# Reviewing a minibinder against a DUF3127 domain-containing protein

The binder covered a surface of the DUF3127 domain-containing protein built mostly from β-strands, with adjoining loops and a short stretch of helix. Aromatic side chains lay there among polar and charged ones, and the 94-residue minibinder met them with its first two helices. All structures and outcomes here were computed, so each change in binding is a prediction rather than a measurement.

Target sequence: MKGTIVAQITQIAETQKIGENNFRVREFLLKTVEEYPNFYKAQVTGEKTDILEDFKPGDVVKMKCNLKGREYQNKELQYDVFMSLNVWTIEHNH

Starting binder sequence: GLSLKEMVKKVKKALEEIADLLEEINEMMTEMEDPDEDDMLEFYFGLFLLFELREATERMKKASPKEAKKIFNQIMKAAKDNKKFLKNLKKSLQ

Folding the sequences together gives this model.
């Protein structure tokens, strides 16, 4: 699923680096600005982790996203879904 | 049987092997100009599984001897499965 999300950033995690090649992963949390808010956890990787340095908790952003998922069996041997909200672009929303 | 110290050492070694595979896959994808979004999802799933194993390791350290051994066996099985999954992903990127 591809689409646009407008939401407020509530938290930005520290960048995590994997191995010596510094593959970077950074998570951030969002809350929609509406009467009954919705909540997202999103992540960016590689060079896009630096883009988040221009943002802070409280900022309202407009994001182009790809939501993908896969089914897996979790540690309790139940069917579960891993979902990843991949953000391609992020900008301040006026 | 194995002491808690020996179990932690074995788990750490297994998780380092998973992290090394993730680093190798990251290097391969970084050399690609436009890595496939499905391959990126599989990579993030492998990373998610690694973080779940790190969390399980902390539970193992705090558990009773009997429970710690149960968690240890679960971690080592899941680590083996994650390594197989990531090796298959790496092969598909060639």
């Amino acid at each position: 699923m591809k689409g646009t999300i407008v939401a407020q950033i509530t938290q930005i995690a520290e960048t995590q680096k994997i191995g010596e090649n510094n593959f970077r992963v950074r998570e951030f949390l969002l809350k929609t600005v509406e009467e009954y808010p919705n909540f997202y956890k999103a992540q960016v990787t590689g060079e896009k982790t630096d883009i988040l340095e221009d943002f802070k908790p409280g900022d309202v952003v407009k994001m182009k996203c790809n939501l993908k998922g896969r089914e897996y069996q979790n540690k309790e041997l139940q069917y579960d879904v891993f979902m990843s909200l991949n953000v391609w672009t992020i900008e301040h929303n006026h | 049987g194995l002491s808690l110290k020996e179990m932690v050492k074995k788990v750490k070694k297994a998780l380092e092997e998973i992290a090394d595979l993730l680093e190798e896959i990251n290097e391969m994808m970084t050399e690609m100009e436009d890595p496939d979004e499905d391959d990126m999802l599989e990579f993030y799933f492998g990373l998610f599984l690694l973080f779940e194993l790190r969390e399980a390791t902390e539970r193992m350290k705090k558990a009773s001897p009997k429970e710690a051994k149960k968690i240890f066996n679960q971690i080592m099985k899941a680590a083996k499965d994650n390594k197989k999954f990531l090796k298959n992903l790496k092969k598909s990127l060639q």

Each mutant was made from the best binder so far, called the parent, and compared with it.

## Met40→Phe

Met40, in the binder's second helix, rested against target Trp88. Phenylalanine came out level in the prediction and was not kept. Its ring only grazed target Asn86, so the added aromatic surface seemed to find little use.

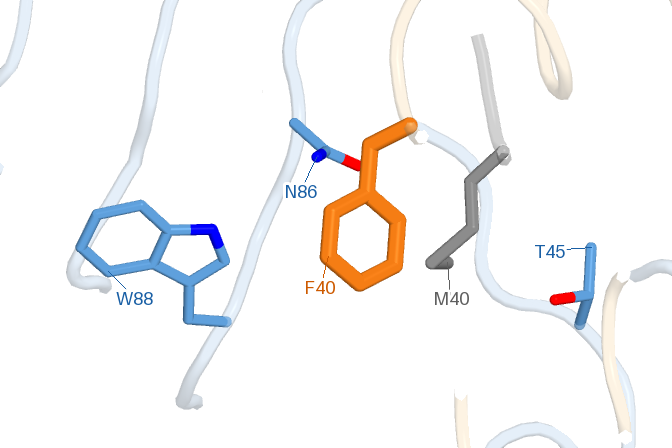
Met40→Phe, with the old side chain in gray, the new one in orange, and target Thr45, Asn86 and Trp88 in blue. In every panel, a dashed line is a polar contact in that particular model; the text goes by what most predictions agree on, which may be fewer bonds.

## Asp34→Glu

Binder Asp34 sat in the loop between the two helices, without a steady target partner. Glutamate was expected to enhance affinity, and this mutant became the parent. Glu34 formed a salt bridge with target Lys2 and lay against Trp88, while binder Asn26 gained contact with target Thr45. The extra methylene probably brought the same charge within reach of the lysine.

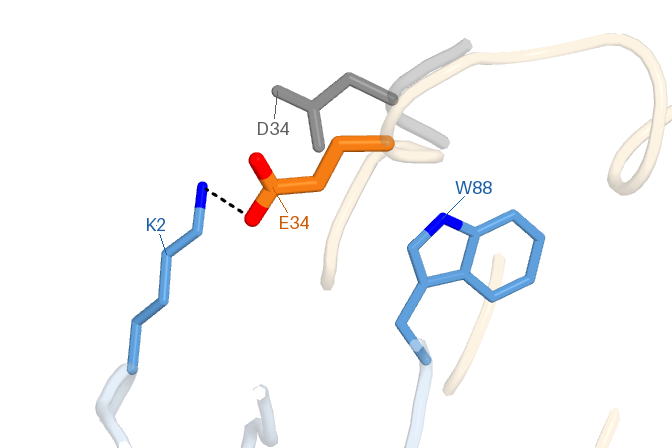
Asp34→Glu near target Lys2 and Trp88, with the old binder laid onto the new pose.

## Phe45→Lys

Phe45, on the binder's second helix, nestled against target Arg70, Tyr72 and Phe82. The lysine mutant came out far behind in the prediction and was dropped. It could not be placed reliably on the target, plausibly because it removed aromatic packing and brought a positive charge toward that arginine.

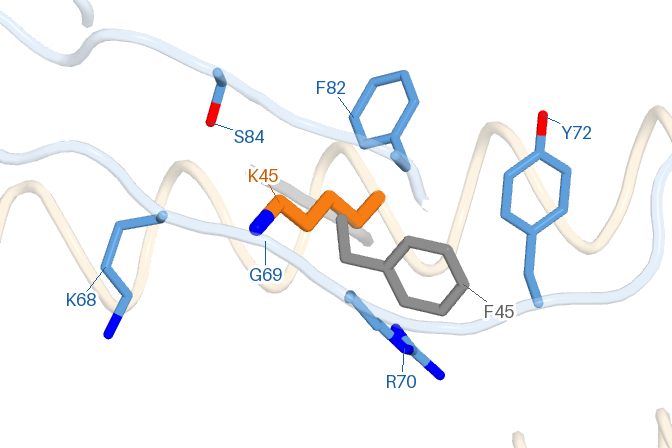
Phe45→Lys with target residues including Arg70, Tyr72 and Phe82.

## Glu23→Ser

In the binder's first helix, Glu23 touched target Phe23. Serine left predicted affinity about the same, and the parent stayed. The smaller residue still met the ring, suggesting that the acid itself contributed little.

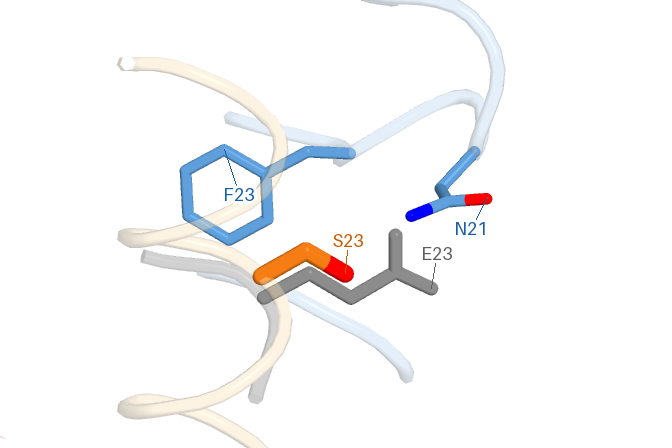
Glu23→Ser beside target Asn21 and Phe23.

## Arg54→Glu

Binder Arg54, in the second helix, only brushed target Gln16 and Ile18. Reversing its charge was expected neither to help nor to hurt, so arginine remained. Glutamate kept a faint contact with Ile18, and neither target neighbor had a charge to favor one sign over the other.

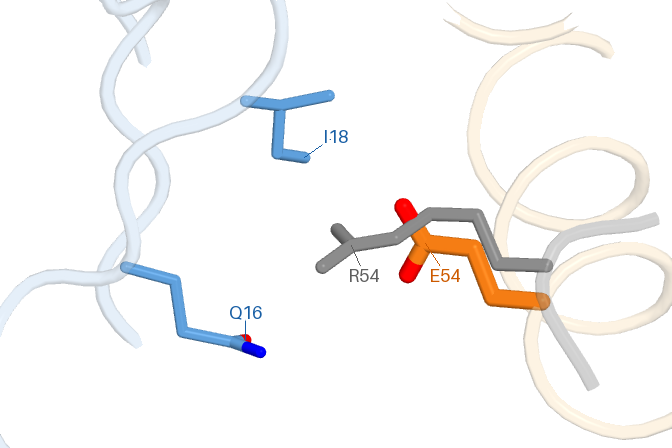
Arg54→Glu near target Gln16 and Ile18.

## Leu22→Phe/Tyr44→Glu

Leu22 in the binder's first helix leaned on target Phe23, and Tyr44 in its second covered target Gln43, Phe82 and Asn86. Together the mutations were expected to reduce affinity, and neither was kept. Phe22 had no steady target contact, while Glu44 still touched target Phe82 and hydrogen-bonded to Ser84 and Asn86. Those bonds may not have repaid the lost packing, but the cost could not be assigned to either mutation.

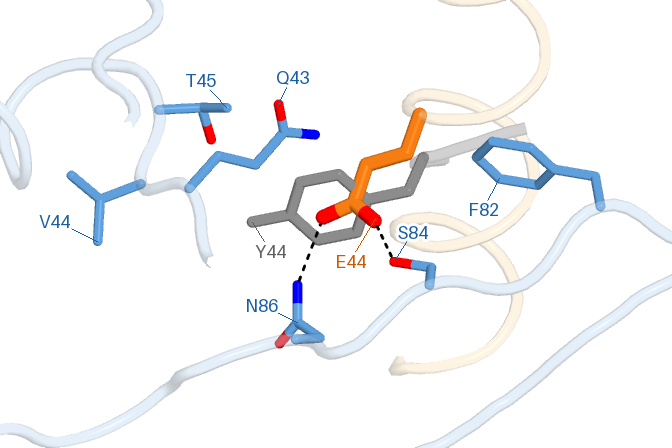
Tyr44→Glu with target residues including Gln43, Phe82, Ser84 and Asn86.

## Glu23→Met

Binder Glu23 still lay against target Phe23 in the parent. Methionine came out ahead in the prediction and was carried forward. It reached both Asn21 and Phe23 of the target, and binder Glu16 no longer sat close to the like charge of target Glu20. Since serine had removed the acid without benefit, the gain probably came from a long, nonpolar side chain fitting against the ring.

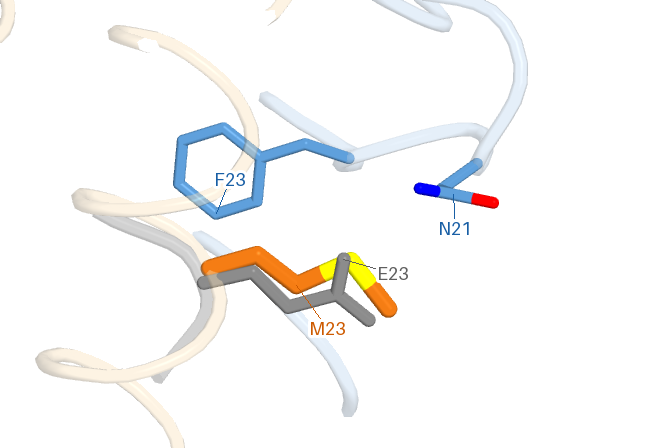
Glu23→Met beside target Asn21 and Phe23.

## Phe43→Trp/Phe45→Asn

On the binder's second helix, Phe43 contacted target Phe23 and Thr45, while Phe45 met target Arg70, Tyr72 and Phe82. This pair was expected to hurt badly and was discarded. No dependable bound arrangement emerged. Losing the ring at position 45 was a plausible cause, given the lysine mutant, although the bulkier tryptophan could also have contributed.

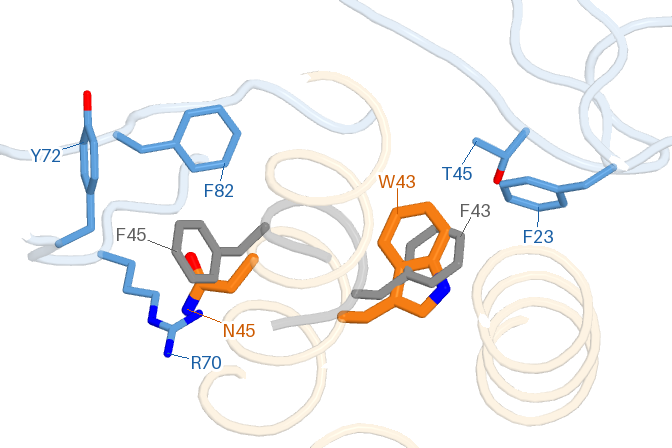
Phe43→Trp/Phe45→Asn with target Phe23, Thr45, Arg70, Tyr72 and Phe82.

## Asp38→Trp

Asp38, early in the binder's second helix, formed a salt bridge with target Lys68. The prediction put tryptophan about even with the parent, which was retained. The indole lay along the same lysine, perhaps replacing charge pairing with packing of similar worth. Binder Glu16 also drew near target Glu20 again.

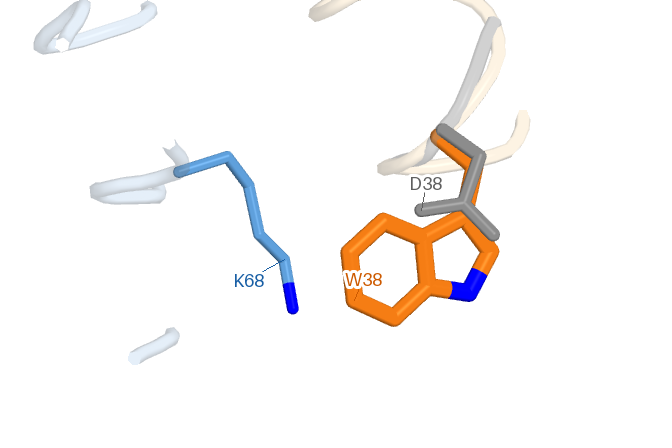
Asp38→Trp next to target Lys68.

## Leu22→Tyr

Binder Leu22 supplied a nonpolar contact with target Phe23. Tyrosine was expected to reduce affinity sharply, so leucine stayed. The new ring still touched Phe23. Binder Glu33 lost a backbone hydrogen bond to target Trp88 and binder Glu16 approached target Glu20, although binder Ala19 and Glu34 gained contacts with target Ile18 and Trp88, respectively. These mixed changes did not readily explain so large a loss, but a bulky ring may have shifted how the binder sat.

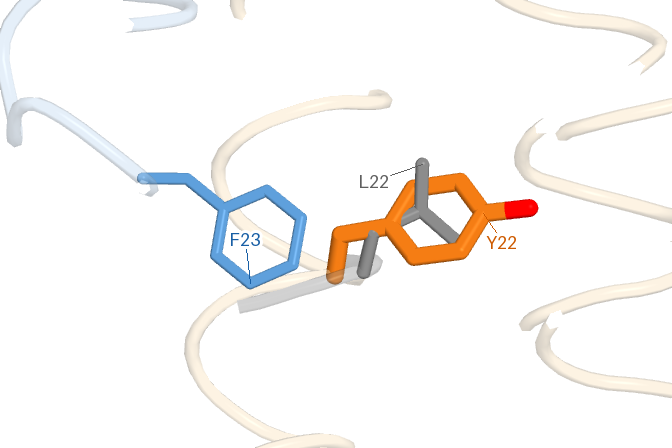
Leu22→Tyr beside target Phe23.

## Thr30→Asp

Near the end of the binder's first helix, Thr30 made only glancing contact with target Glu47 and Trp88. Aspartate was expected to help, and it entered the parent. It formed a salt bridge with target Lys48, which likely turned a marginal position into a useful one.

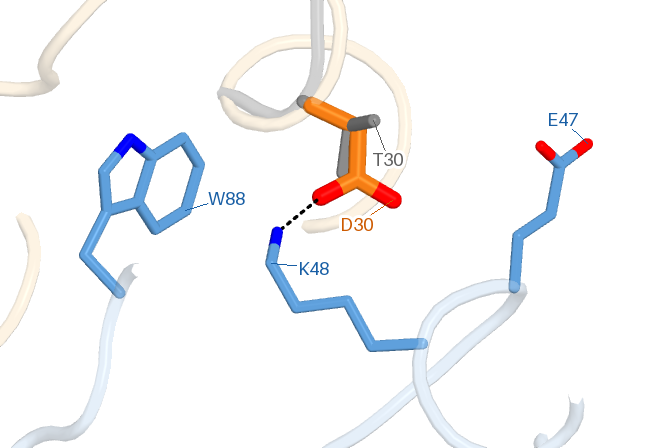
Thr30→Asp with target Glu47, Lys48 and Trp88.

## Phe45→Ile

The ring of binder Phe45 spanned target Arg70, Tyr72 and Phe82. With isoleucine, the mutant came out far behind in the prediction and was set aside. Ile45 kept the contacts with Arg70 and Phe82 but missed Tyr72. Hydrophobicity alone was apparently insufficient, and the site seemed to need the reach and flat face of a ring.

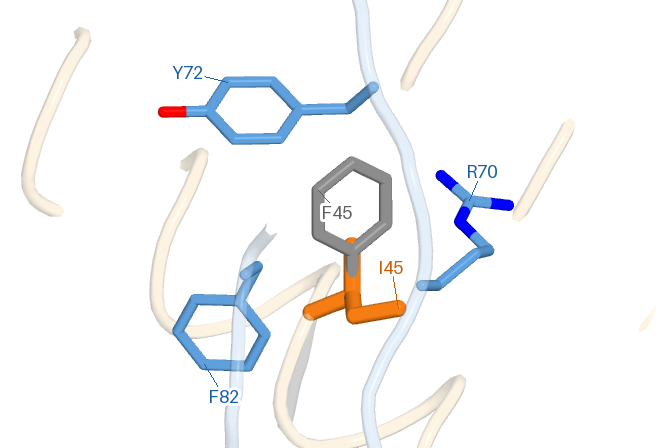
Phe45→Ile among target Arg70, Tyr72 and Phe82.

## Asp30→Arg

Binder Asp30 was paired with target Lys48. Arginine was expected to hurt greatly, and aspartate was retained. Arg30 lay against target Glu47 and made a salt bridge with it instead. The two bridges were evidently not equivalent in the model, perhaps because arginine was costlier to hold in place and brought positive charge near the lysine.

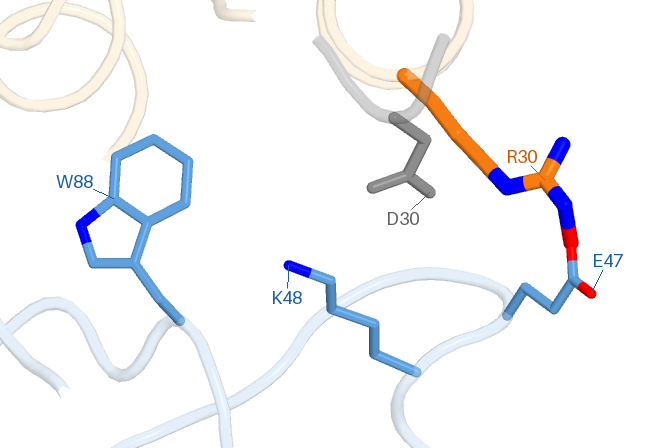
Asp30→Arg with target Glu47, Lys48 and Trp88.

## Met40→Tyr

In this parent, binder Met40 touched target Asn86 and Trp88. Tyrosine made no appreciable difference to predicted binding and was not adopted. It kept the Trp88 contact, while binder Glu34 lost its bridge to target Lys2 and binder Glu37 parted from target Lys68. As with phenylalanine, a ring here appeared to offer no net advantage.

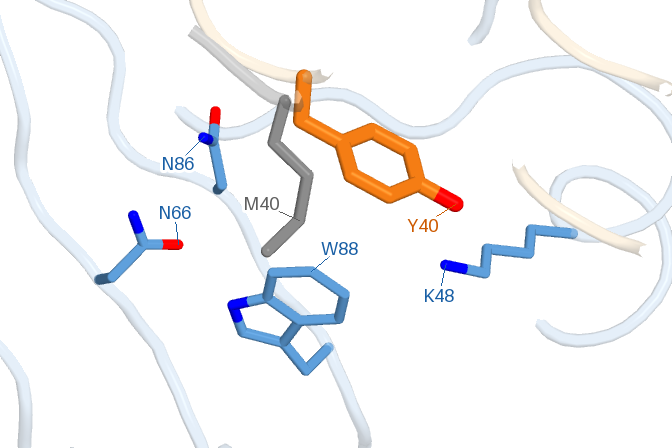
Met40→Tyr near target Lys48, Asn66, Asn86 and Trp88.

## Met32→Leu

Met32, in the binder's connecting loop, had no consistent contact with the target. Leucine tied with the parent in the prediction, so methionine remained. It just skimmed target Trp88, probably too lightly to matter.

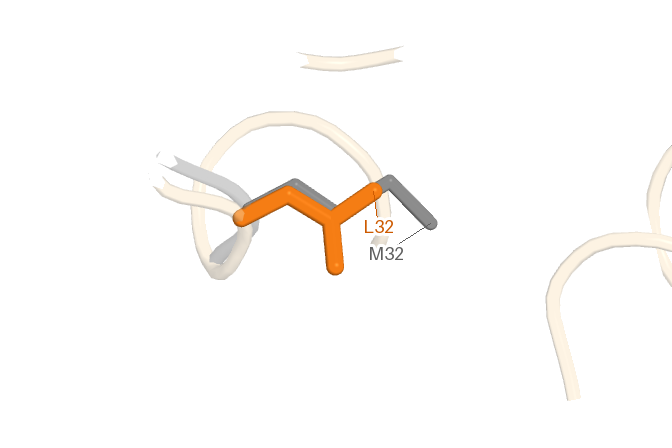
Met32→Leu, with no target residue close enough to be drawn.

## Glu16→Ser/Asn26→Thr

Both positions lay in the binder's first helix. Glu16 touched target Gly19 and Glu20, hydrogen-bonding to the latter's backbone while sitting near its negative charge. Binder Asn26 contacted target Phe23 and Thr45 and hydrogen-bonded to the threonine. The double mutant came out ahead in the prediction and became the parent.

Ser16 preserved the backbone bond without the like charge, and Thr26 kept both packing and hydrogen bonding with target Thr45. Binder Ala19 settled against target Ile18 and Phe23, and binder Tyr44 gained a hydrogen bond to the backbone of target Gln43. Less repulsion and a closer fit could both have helped, but neither mutation was tested alone.

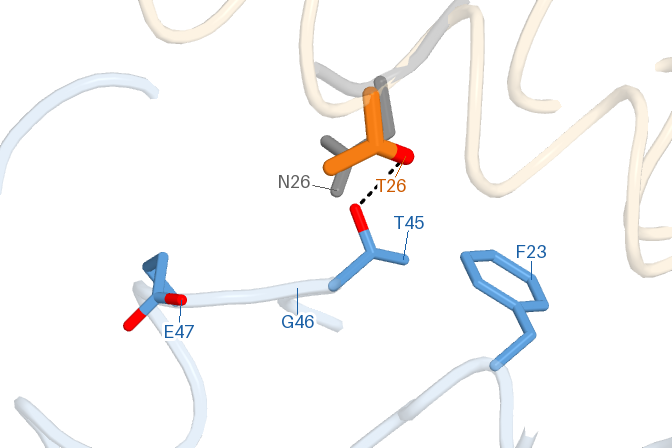
Asn26→Thr with target Phe23, Thr45, Gly46 and Glu47.

## Tyr44→Phe

Binder Tyr44 now bonded to the backbone of target Gln43 and rested on Phe82 and Asn86. Removing its hydroxyl was expected to leave affinity essentially unchanged, and tyrosine stayed. Phenylalanine touched the same residues without the hydrogen bond, suggesting that the ring did most of the work.

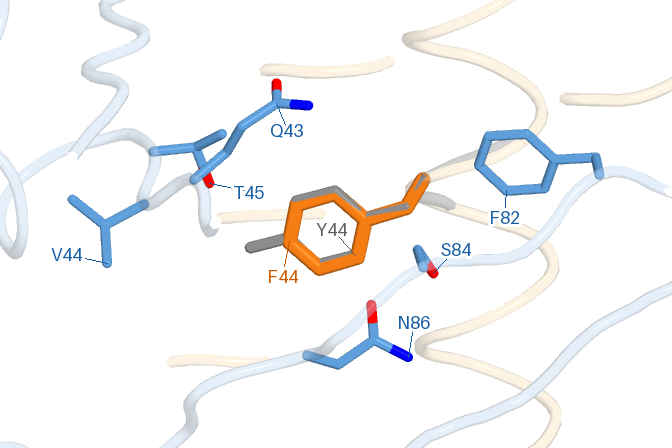
Tyr44→Phe with target residues including Gln43, Phe82 and Asn86.

## Tyr44→Phe/Arg59→Glu

Here the same mutation of Tyr44, beside target Gln43, Phe82 and Asn86, was joined by a charge reversal at binder Arg59, a second-helix residue near the positive target Lys75. The pair came out level in the prediction and was not carried forward. Phe44 packed as before, Glu59 found no steady partner, and binder Met23 lost contact with target Asn21. The like charges had probably cost little.

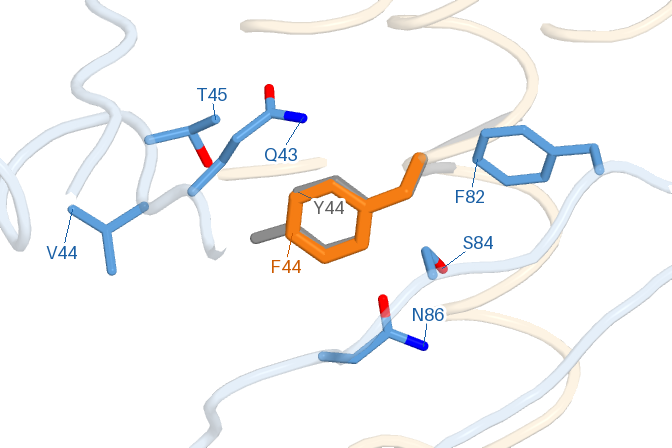
Tyr44→Phe in the double mutant, with target residues including Gln43, Phe82 and Asn86.

## Phe43→Ala

Binder Phe43 lay against target Phe23 and Thr45. Trimming it to alanine was expected to reduce affinity, and the parent stood. Ala43 made no lasting target contact. Binder Phe51 and Arg54 also lost their respective contacts with target Gln16 and Ile18, though binder Glu42 gained one with target Arg70. The ring probably both filled space and helped seat the helix.

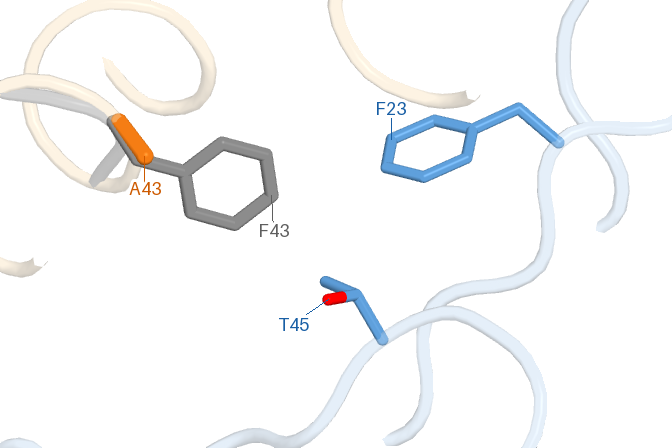
Phe43→Ala beside target Phe23 and Thr45.

## Glu16→Ser/Glu23→Met/Asn26→Thr/Thr30→Asp/Asp34→Glu

The best design overall carried these five mutations. It came out far ahead of the start in the prediction, with a confidently modelled interface.

Final binder sequence: GLSLKEMVKKVKKALSEIADLLMEITEMMDEMEEPDEDDMLEFYFGLFLLFELREATERMKKASPKEAKKIFNQIMKAAKDNKKFLKNLKKSLQ

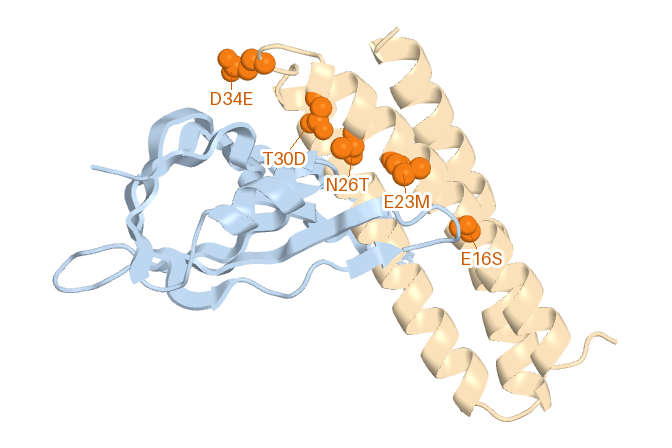
The whole final complex, with the target in pale blue, the binder in pale orange, and side chains that differ from the start as orange spheres.

The predictions favored a nonpolar center. Binder position 45 did best with phenylalanine against target Arg70, Tyr72 and Phe82. Around target Phe23, the preferred binder residues were leucine at 22, methionine at 23 and phenylalanine at 43, while either tyrosine or phenylalanine served at 44. Binder Leu41, Leu47, Phe48 and Phe51 extended this packing but were never varied.

Around that center, the predictions favored acids able to reach target lysines: binder Asp30 for Lys48 and Glu34 for Lys2. Small hydrogen-bonding residues at binder positions 16 and 26 were favored as a pair, and positions 32, 38, 40, 54 and 59 tolerated the mutations tried without gain. The changes to avoid, on these predictions, were losing the ring at 45, cutting 43 down to alanine, placing tyrosine at 22 and putting arginine at 30.